Side-chain replacements in a minibinder for a Burkholderia HNH endonuclease

The target is an HNH endonuclease from Burkholderia: MREIRLTNGDIALVDDHDFESLSKYTWQLSQKGYARRQWTEKNTGKKMQIFMHRQILGLTPSDGIFTDHIDGNRLNNQRSNIRTCTLTENNRNRRVGKNSSTGLKGVFRRTRAKGDRFIASITFNNRIIYLGTFDTPEDAHKSYCAAAKRLYGEFASSGE

The starting binder is: MDVRDVIDEILEQYGRTERAEQYIVFAIHRFAEEEDLDYLERFAKGYSPTVEQAVAEARAELLR

A model of the two together, with the target as the first chain:
């Protein structure tokens, strides 16, 4: 574990093997408490930014991948402290089955102390449609399949 | 996954856009816990009726 000092004096924690590549840059505290860096892209004049944890993981802007910090410390950027998720299945091939806890397309497990629940959703025309929360993965999947038949059957017969 | 972290990262990545609203709604359904409900209710009042509806649905689900 190595330390990287931010411009405000706060300390970010990183793995040893990430330290050298990250130390090439000056890092700032974001308004929400993340370590980030910003620059202006020379050819376009666009303001760019990246969070330290996203740079560590090789994530890109608008990739639909989101993270949290397991210990609640947004400056603890050791890889073991960062989880990733996608919020929806992307049909450009975020492989189904990577949410292997259900193995069912459009179905996401929600773990609770009272018992697991299962969320069904479908993406259509770049919109995320919440279909409901169910007691079993099979019922959630039935809802997904009915929605898929209604939405994609109407439009898939025309081209998808 | 901590829904507050996910929401903050959505806003940092997308700003306050229609895309961000859609992601926030789904994050609430997937990750909100009972201890988040008061925070989410206050957050949603400053955001949109669509997010308010999602928080109301999450509250009903969590308190079943």
């Amino acid at each position: 574990m190595r330390e990287i000092r931010l411009t405000n004096g706060d300390i970010a924690l990183v793995d040893d093997h990430d330290f050298e590549s990250l130390s090439k840059y000056t890092w700032q505290l974001s308004q929400k408490g993340y370590a980030r860096r910003q620059w202006t892209e020379k050819n376009t004049g666009k303001k760019m930014q990246i969070f330290m944890h996203r740079q560590i993981l090789g994530l890109t802007p608008s990739d639909g991948i989101f993270t949290d910090h397991i210990d609640g410390n947004r400056l603890n950027n050791q890889r073991s402290n960062i989880r990733t998720c996608t919020l929806t299945e992307n049909n450009r091939n975020r492989r189904v089955g990577k949410n292997s806890s259900t193995g069912l397309k459009g179905v996401f497990r929600r773990t609770r102390a009272k018992g697991d629940r299962f969320i069904a959703s479908i993406t259509f025309n770049n919109r995320i449609i919440y279909l409901g929360t169910f007691d079993t993965p099979e019922d959630a999947h039935k809802s997904y399949c009915a929605a898929a038949k209604r939405l994609y059957g109407e439009f898939a017969s025309s081209g998808e | 996954m901590d829904v507050r972290d996910v929401i903050d990262e959505i806003l940092e990545q997308y700003g306050r856009t229609e895309r961000a609203e859609q992601y926030i709604v789904f994050a609430i359904h997937r990750f909100a816990e009972e201890e988040d409900l008061d925070y989410l209710e206050r957050f949603a009042k400053g955001y949109s009726p669509t997010v308010e509806q999602a928080v109301a649905e999450a509250r009903a689900e969590l308190l079943r």

Every structure and binding outcome here comes from prediction, and nothing has been measured.

Q: With the starting binder as the reference, what does Arg30Tyr do in its second helix?

A: Predicted binding is stronger, and this becomes the reference. Arg30 lies against the target's Phe108 and Ile119 and hydrogen-bonds to the Thr86 backbone. Tyrosine keeps the nonpolar contacts, adds Cys85 and Arg110, and bonds to the Arg109 backbone instead. A neutral ring probably suits this hydrophobic patch bordered by arginines.

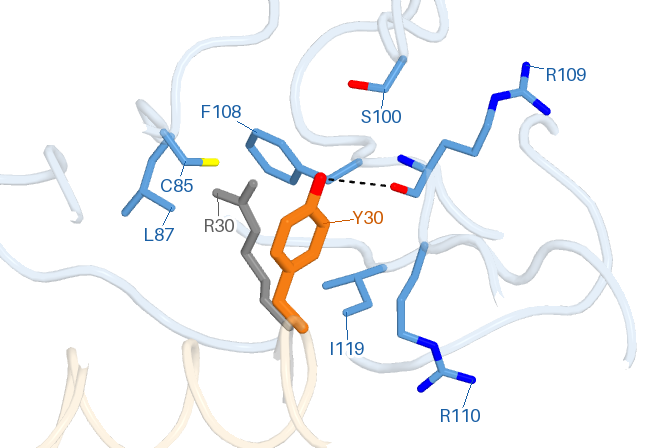
Arg30Tyr near the target's Cys85, Phe108, Arg110 and Ile119, with the old side chain gray, the new one orange and target residues blue. Throughout, dashed lines are the polar contacts of just the one model drawn; the description keeps to bonds found in a majority of the models.

Q: How does Gln13Leu/Arg64Ser, in the first helix and at the C-terminus, fare?

A: It underperforms badly in silico and is dropped. Leu13 retains glutamine's contact with the target's Phe51 and adds Arg54. Ser64 gives up arginine's salt bridge to the target's Asp135 and only grazes Lys114. That loss may matter, but this step cannot separate the replacements.

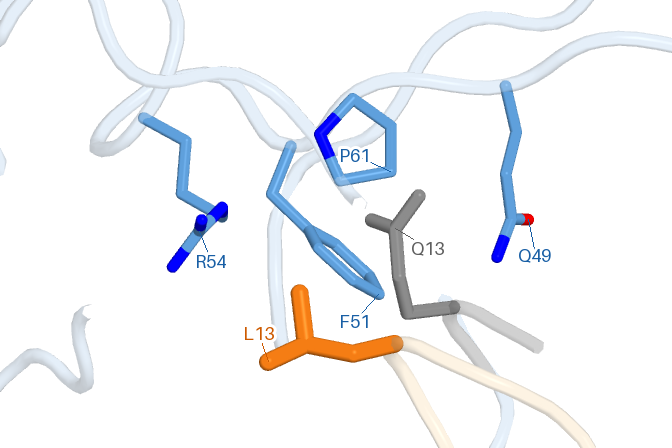
Gln13Leu beside the target's Gln49, Phe51, Arg54 and Pro61.

Q: What follows from Glu9Met/Phe31Tyr, in the first and second helices?

A: Predicted binding is much weaker, so the reference stands. Glu9 hydrogen-bonds to the target's His53 and Thr67 and pairs with Arg54, whereas methionine rests against Phe66 and Asn90. Tyr31 trades phenylalanine's contacts with the target's Phe66 and Cys85 for Asn91 and backbone bonds. Losing the carboxylate's network is a plausible cause, though both positions change partners.

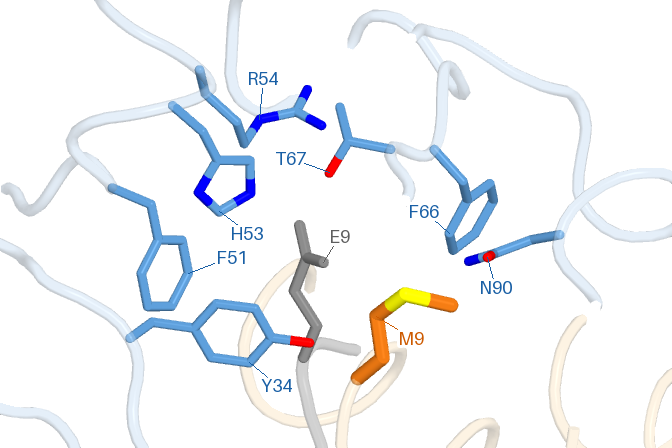
Glu9Met among the target's His53, Arg54, Phe66, Thr67 and Asn90.

Q: What about Asp5Glu/Val6Lys, neighbors in the first helix?

A: The pair is expected to hurt and is not kept. Glu5 gains a hydrogen bond to the target's His69 side chain but loses aspartate's salt bridge to Arg74. Lys6 touches the target's Phe66, as valine does, and adds a salt bridge to Asp68. The new bonds apparently fail to compensate.

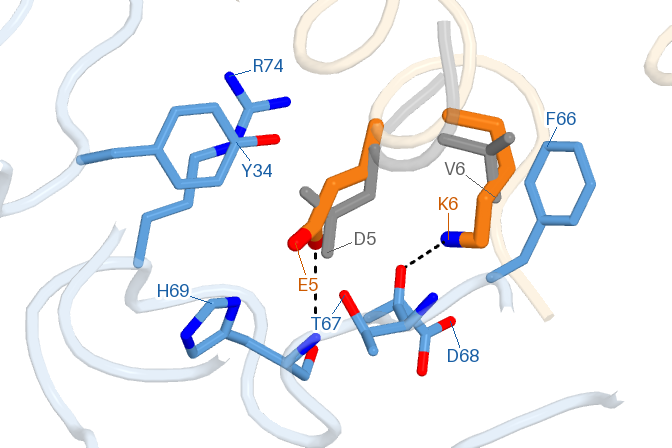
Asp5Glu/Val6Lys with the target's Tyr34, Phe66, Asp68, His69 and Arg74.

Q: How does Gln13Thr/Glu61Asp, in the first and fourth helices, compare?

A: It outperforms the reference in silico and takes its place. Position 13 moves from the target's Phe51 to Pro61. The binder's Asp61 preserves glutamate's salt bridges to the target's Arg110 and Arg117 with a shorter side chain, while the binder's Phe31 gains a backbone bond to the target's Arg112. Neither replacement can be credited alone.

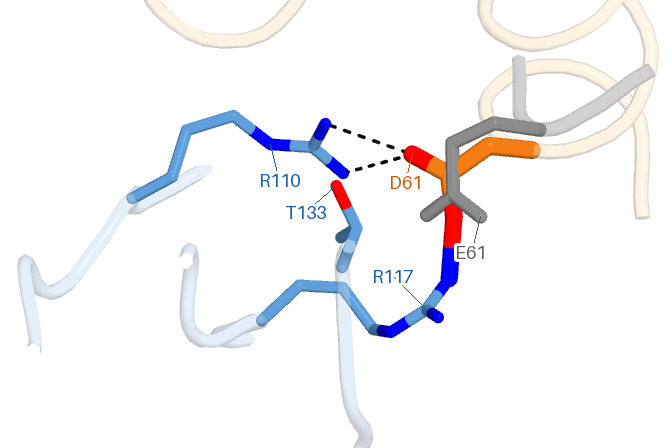
Glu61Asp facing the target's Arg110, Arg117 and Thr133.

Q: What does Arg64Ala do at the C-terminus?

A: It weakens predicted binding and is discarded. Arg64 lies along the target's Arg117 and forms a salt bridge with Asp135, while alanine merely brushes Lys114. The long, positive side chain appears worthwhile despite the like charge beside it.

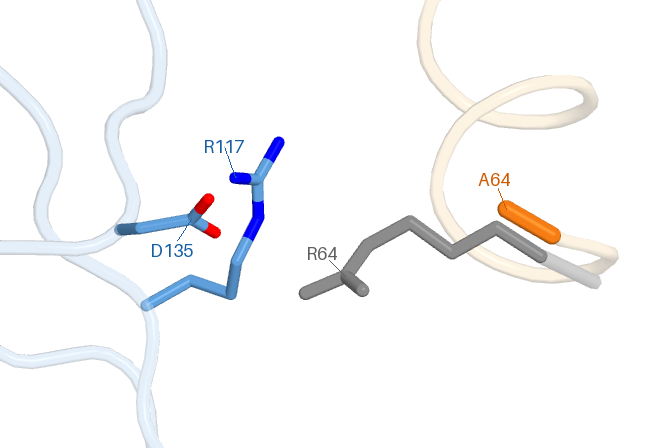
Arg64Ala near the target's Arg117 and Asp135.

Q: What comes of Asp5Asn/Gln22Ser, in the first and second helices?

A: These replacements are expected to help, and both enter the reference. Asp5 pairs with the target's Arg74 but also sits against the acidic Asp68. Neutral asparagine hydrogen-bonds to both, plausibly easing repulsion. Ser22 keeps glutamine's contacts with the target's Arg127 and Ile128 and adds a bond to the Ile128 backbone. Either could supply the gain.

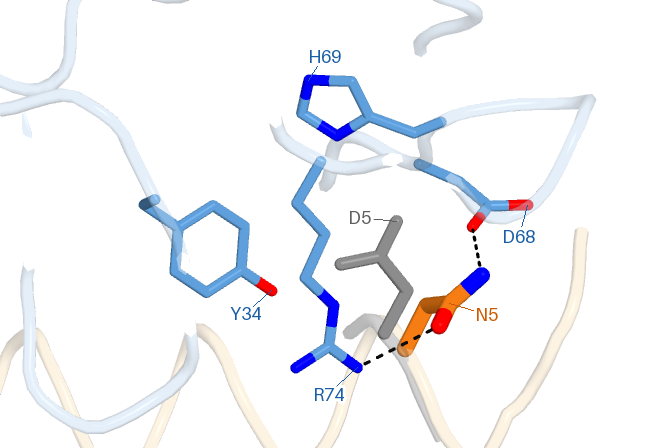
Asp5Asn with the target's Tyr34, Asp68, His69 and Arg74.

Q: How does the first helix take Arg4Ala/Val6Leu?

A: The variant underperforms in silico, leaving the reference unchanged. Arg4 hardly reaches the target's Arg74, and alanine has no lasting partner. Leu6 meets the target's Phe66 just as valine does. These contacts explain little, although the binder's Met1 loses Phe66, hinting at crowding.

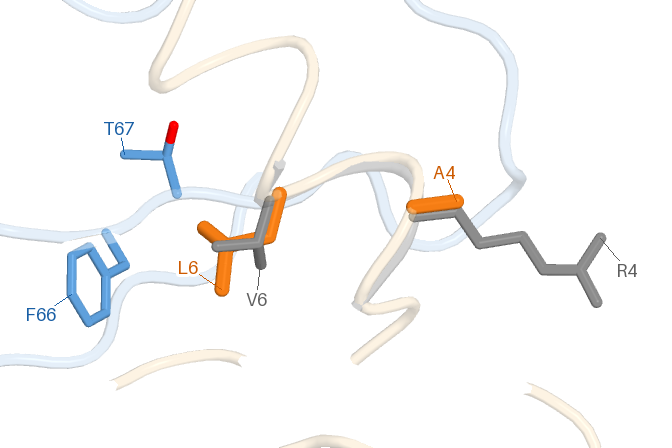
Arg4Ala/Val6Leu near the target's Phe66 and Thr67.

Q: What happens with Met1Asp/Ala32Gln, at the N-terminus and just after the second helix?

A: Predicted binding is far weaker, and the pair is rejected. Met1 nestles among the target's Phe66, Thr67, Asp68, Arg83 and Cys85, but aspartate holds none of them steadily. Gln32 keeps alanine's backbone bond to the target's Arg112, so the visible damage centers on the N-terminus.

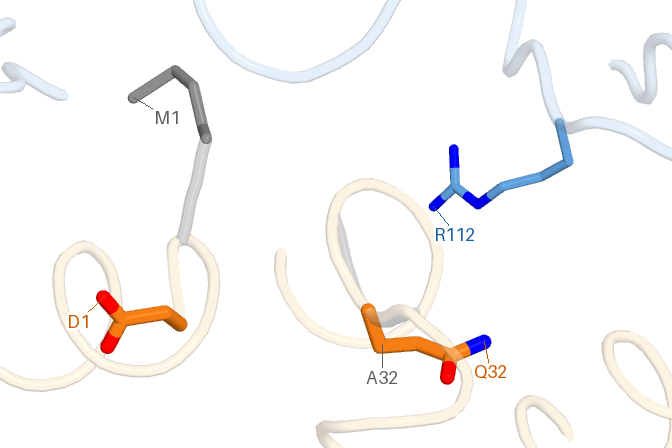
Met1Asp/Ala32Gln with the target's Arg112, the old binder overlaid on the new pose.

Q: And Met1Asp on its own?

A: It is expected to hurt and is set aside. Methionine's contacts give way to a glancing touch on the target's Asp68, and the binder's Asp2 loses its backbone bond to that residue. A short acid seems a poor substitute for a flexible, nonpolar chain. The previous step's larger drop suggests Gln32 adds a cost there, unexplained by its contacts.

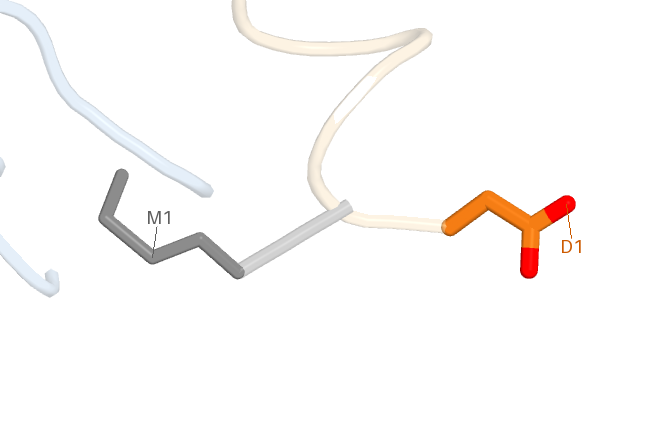
Met1Asp, with the old binder overlaid on the new pose and no target residue close enough to draw.

Q: What is the effect of Asp8Asn/Arg64Glu, in the first helix and at the C-terminus?

A: Predicted binding is weaker, and neither is retained. Asn8 still touches the target's Lys32 and Arg74 but lacks aspartate's salt bridges to them. Glu64 loses arginine's pairing with the target's Asp135 and forms none with Arg117. Both losses may contribute.

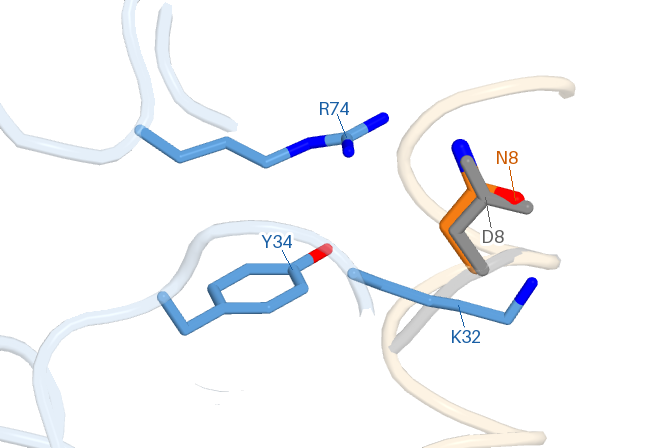
Asp8Asn beside the target's Lys32, Tyr34 and Arg74.

Q: Where does Glu18Asp, in the second helix, leave the design?

A: Predicted binding is about the same, and the reference keeps Glu18. Aspartate scarcely reaches the target's Arg127, with which glutamate forms a salt bridge. That bridge therefore seems to contribute little.

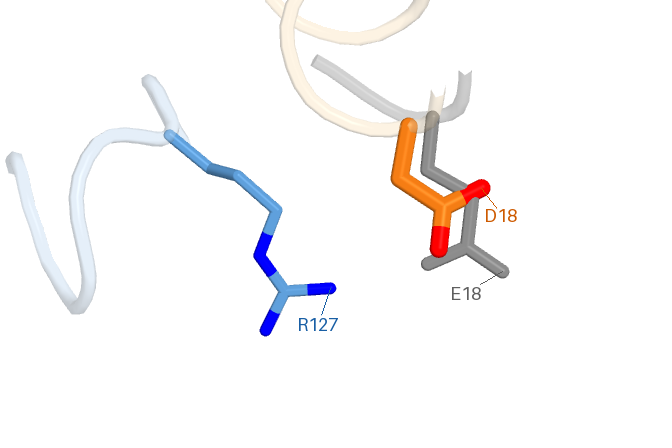
Glu18Asp opposite the target's Arg127.

Q: How does Asn5Ala/Leu62Lys, in the first and fourth helices, perform?

A: It underperforms in silico and goes no further. Ala5 keeps the backbone bond to the target's Tyr34 but cannot make asparagine's bonds to Asp68 and Arg74. Leu62 rests against the target's Arg112, where lysine brings a like charge. Lost bonds and added repulsion are both reasonable explanations.

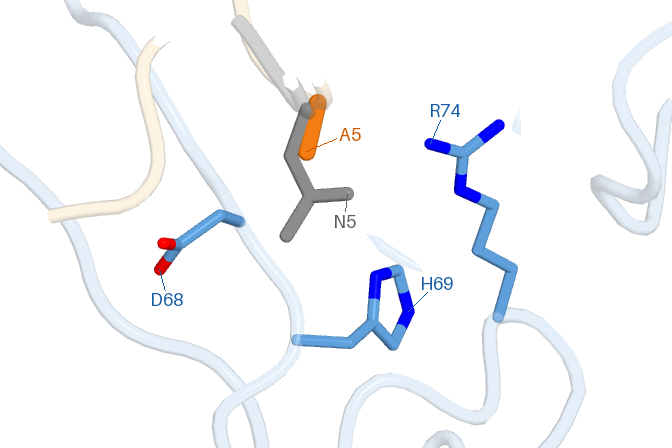
Asn5Ala near the target's Asp68, His69 and Arg74.

Q: What does Tyr30Phe do in the second helix?

A: It is roughly neutral in silico, so Tyr30 stays. Phenylalanine cannot make tyrosine's hydrogen bond to the target's Arg109 backbone, yet still contacts Cys85, Phe108, Arg110 and Ile119. The first step's benefit thus probably comes from the ring rather than the hydroxyl.

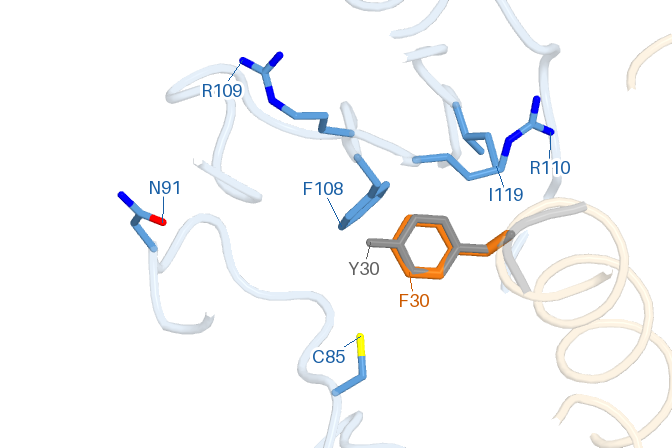
Tyr30Phe among the target's Cys85, Phe108, Arg109, Arg110 and Ile119.

Q: What results from Asn5His/Asp8Ser, along the first helix?

A: The combination is expected to hurt, and the reference holds. His5 bonds to the target's Asp68 and the His69 backbone but loses asparagine's links to Tyr34 and Arg74. Ser8 exchanges aspartate's salt bridges with the target's Lys32 and Arg74 for hydrogen bonds to Tyr34 and Arg74. A neutral residue may serve this basic pair less well.

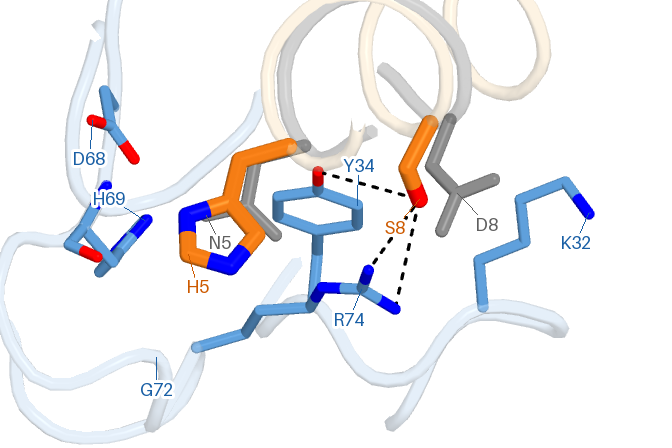
Asn5His/Asp8Ser with the target's Lys32, Tyr34, Asp68, His69 and Arg74.

Q: What about Glu9Lys/Ala32Gly, in the first helix and the loop after the second?

A: Weaker binding is predicted, and the pair is not adopted. Lys9 abandons glutamate's bonds to the target's His53, Arg54 and Thr67 and touches only Phe66. Gly32 keeps the backbone bond to the target's Arg112, but the binder shifts and its Met1 loses contacts. As with Met9, the missing carboxylate is a likely factor, though not isolated.

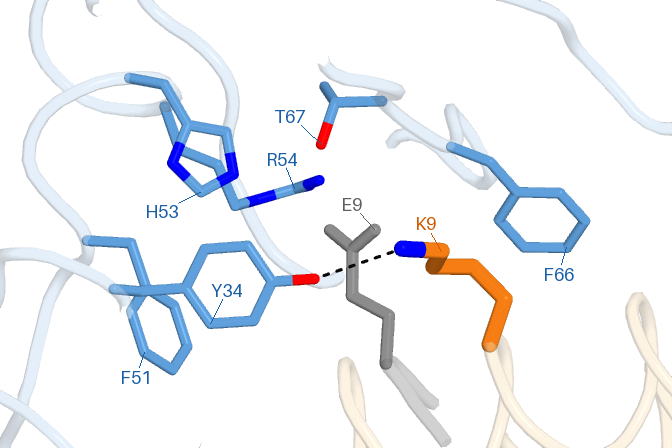
Glu9Lys near the target's His53, Arg54, Phe66 and Thr67.

The best design carries Asp5Asn/Gln13Thr/Gln22Ser/Arg30Tyr/Glu61Asp and far outperforms the start in silico, with a confidently modelled interface.

Its sequence is: MDVRNVIDEILETYGRTERAESYIVFAIHYFAEEEDLDYLERFAKGYSPTVEQAVAEARADLLR

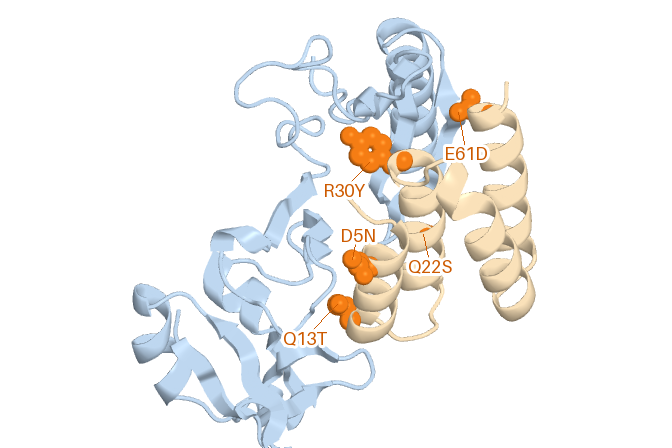
The whole final complex, with the target pale blue, the binder pale orange and side chains that differ from the start as orange spheres.

For this target, the predictions favor an aromatic ring at binder position 30 against the target's Phe108 and Ile119, methionine at 1 near its Phe66 and Cys85, and arginine at 64 to reach its Asp135. The binder's Phe26 also makes broad hydrophobic contact, though it is never varied.

Less certainly, since the evidence comes from paired replacements, they favor acids at binder positions 8, 9 and 61, facing the target's Lys32 and Arg74, its Arg54, and its Arg110 and Arg117, respectively. Asparagine at 5 suits the target's oppositely charged Asp68 and Arg74, and small polar side chains fit at 13 and 22. The bridge from the binder's Glu18 and the hydroxyl of its Tyr30 look optional. The predictions argue against an acid at 1, shortening residue 64, removing the charges at 8 and 9, and probably against larger side chains at 6 or a positive one at 62.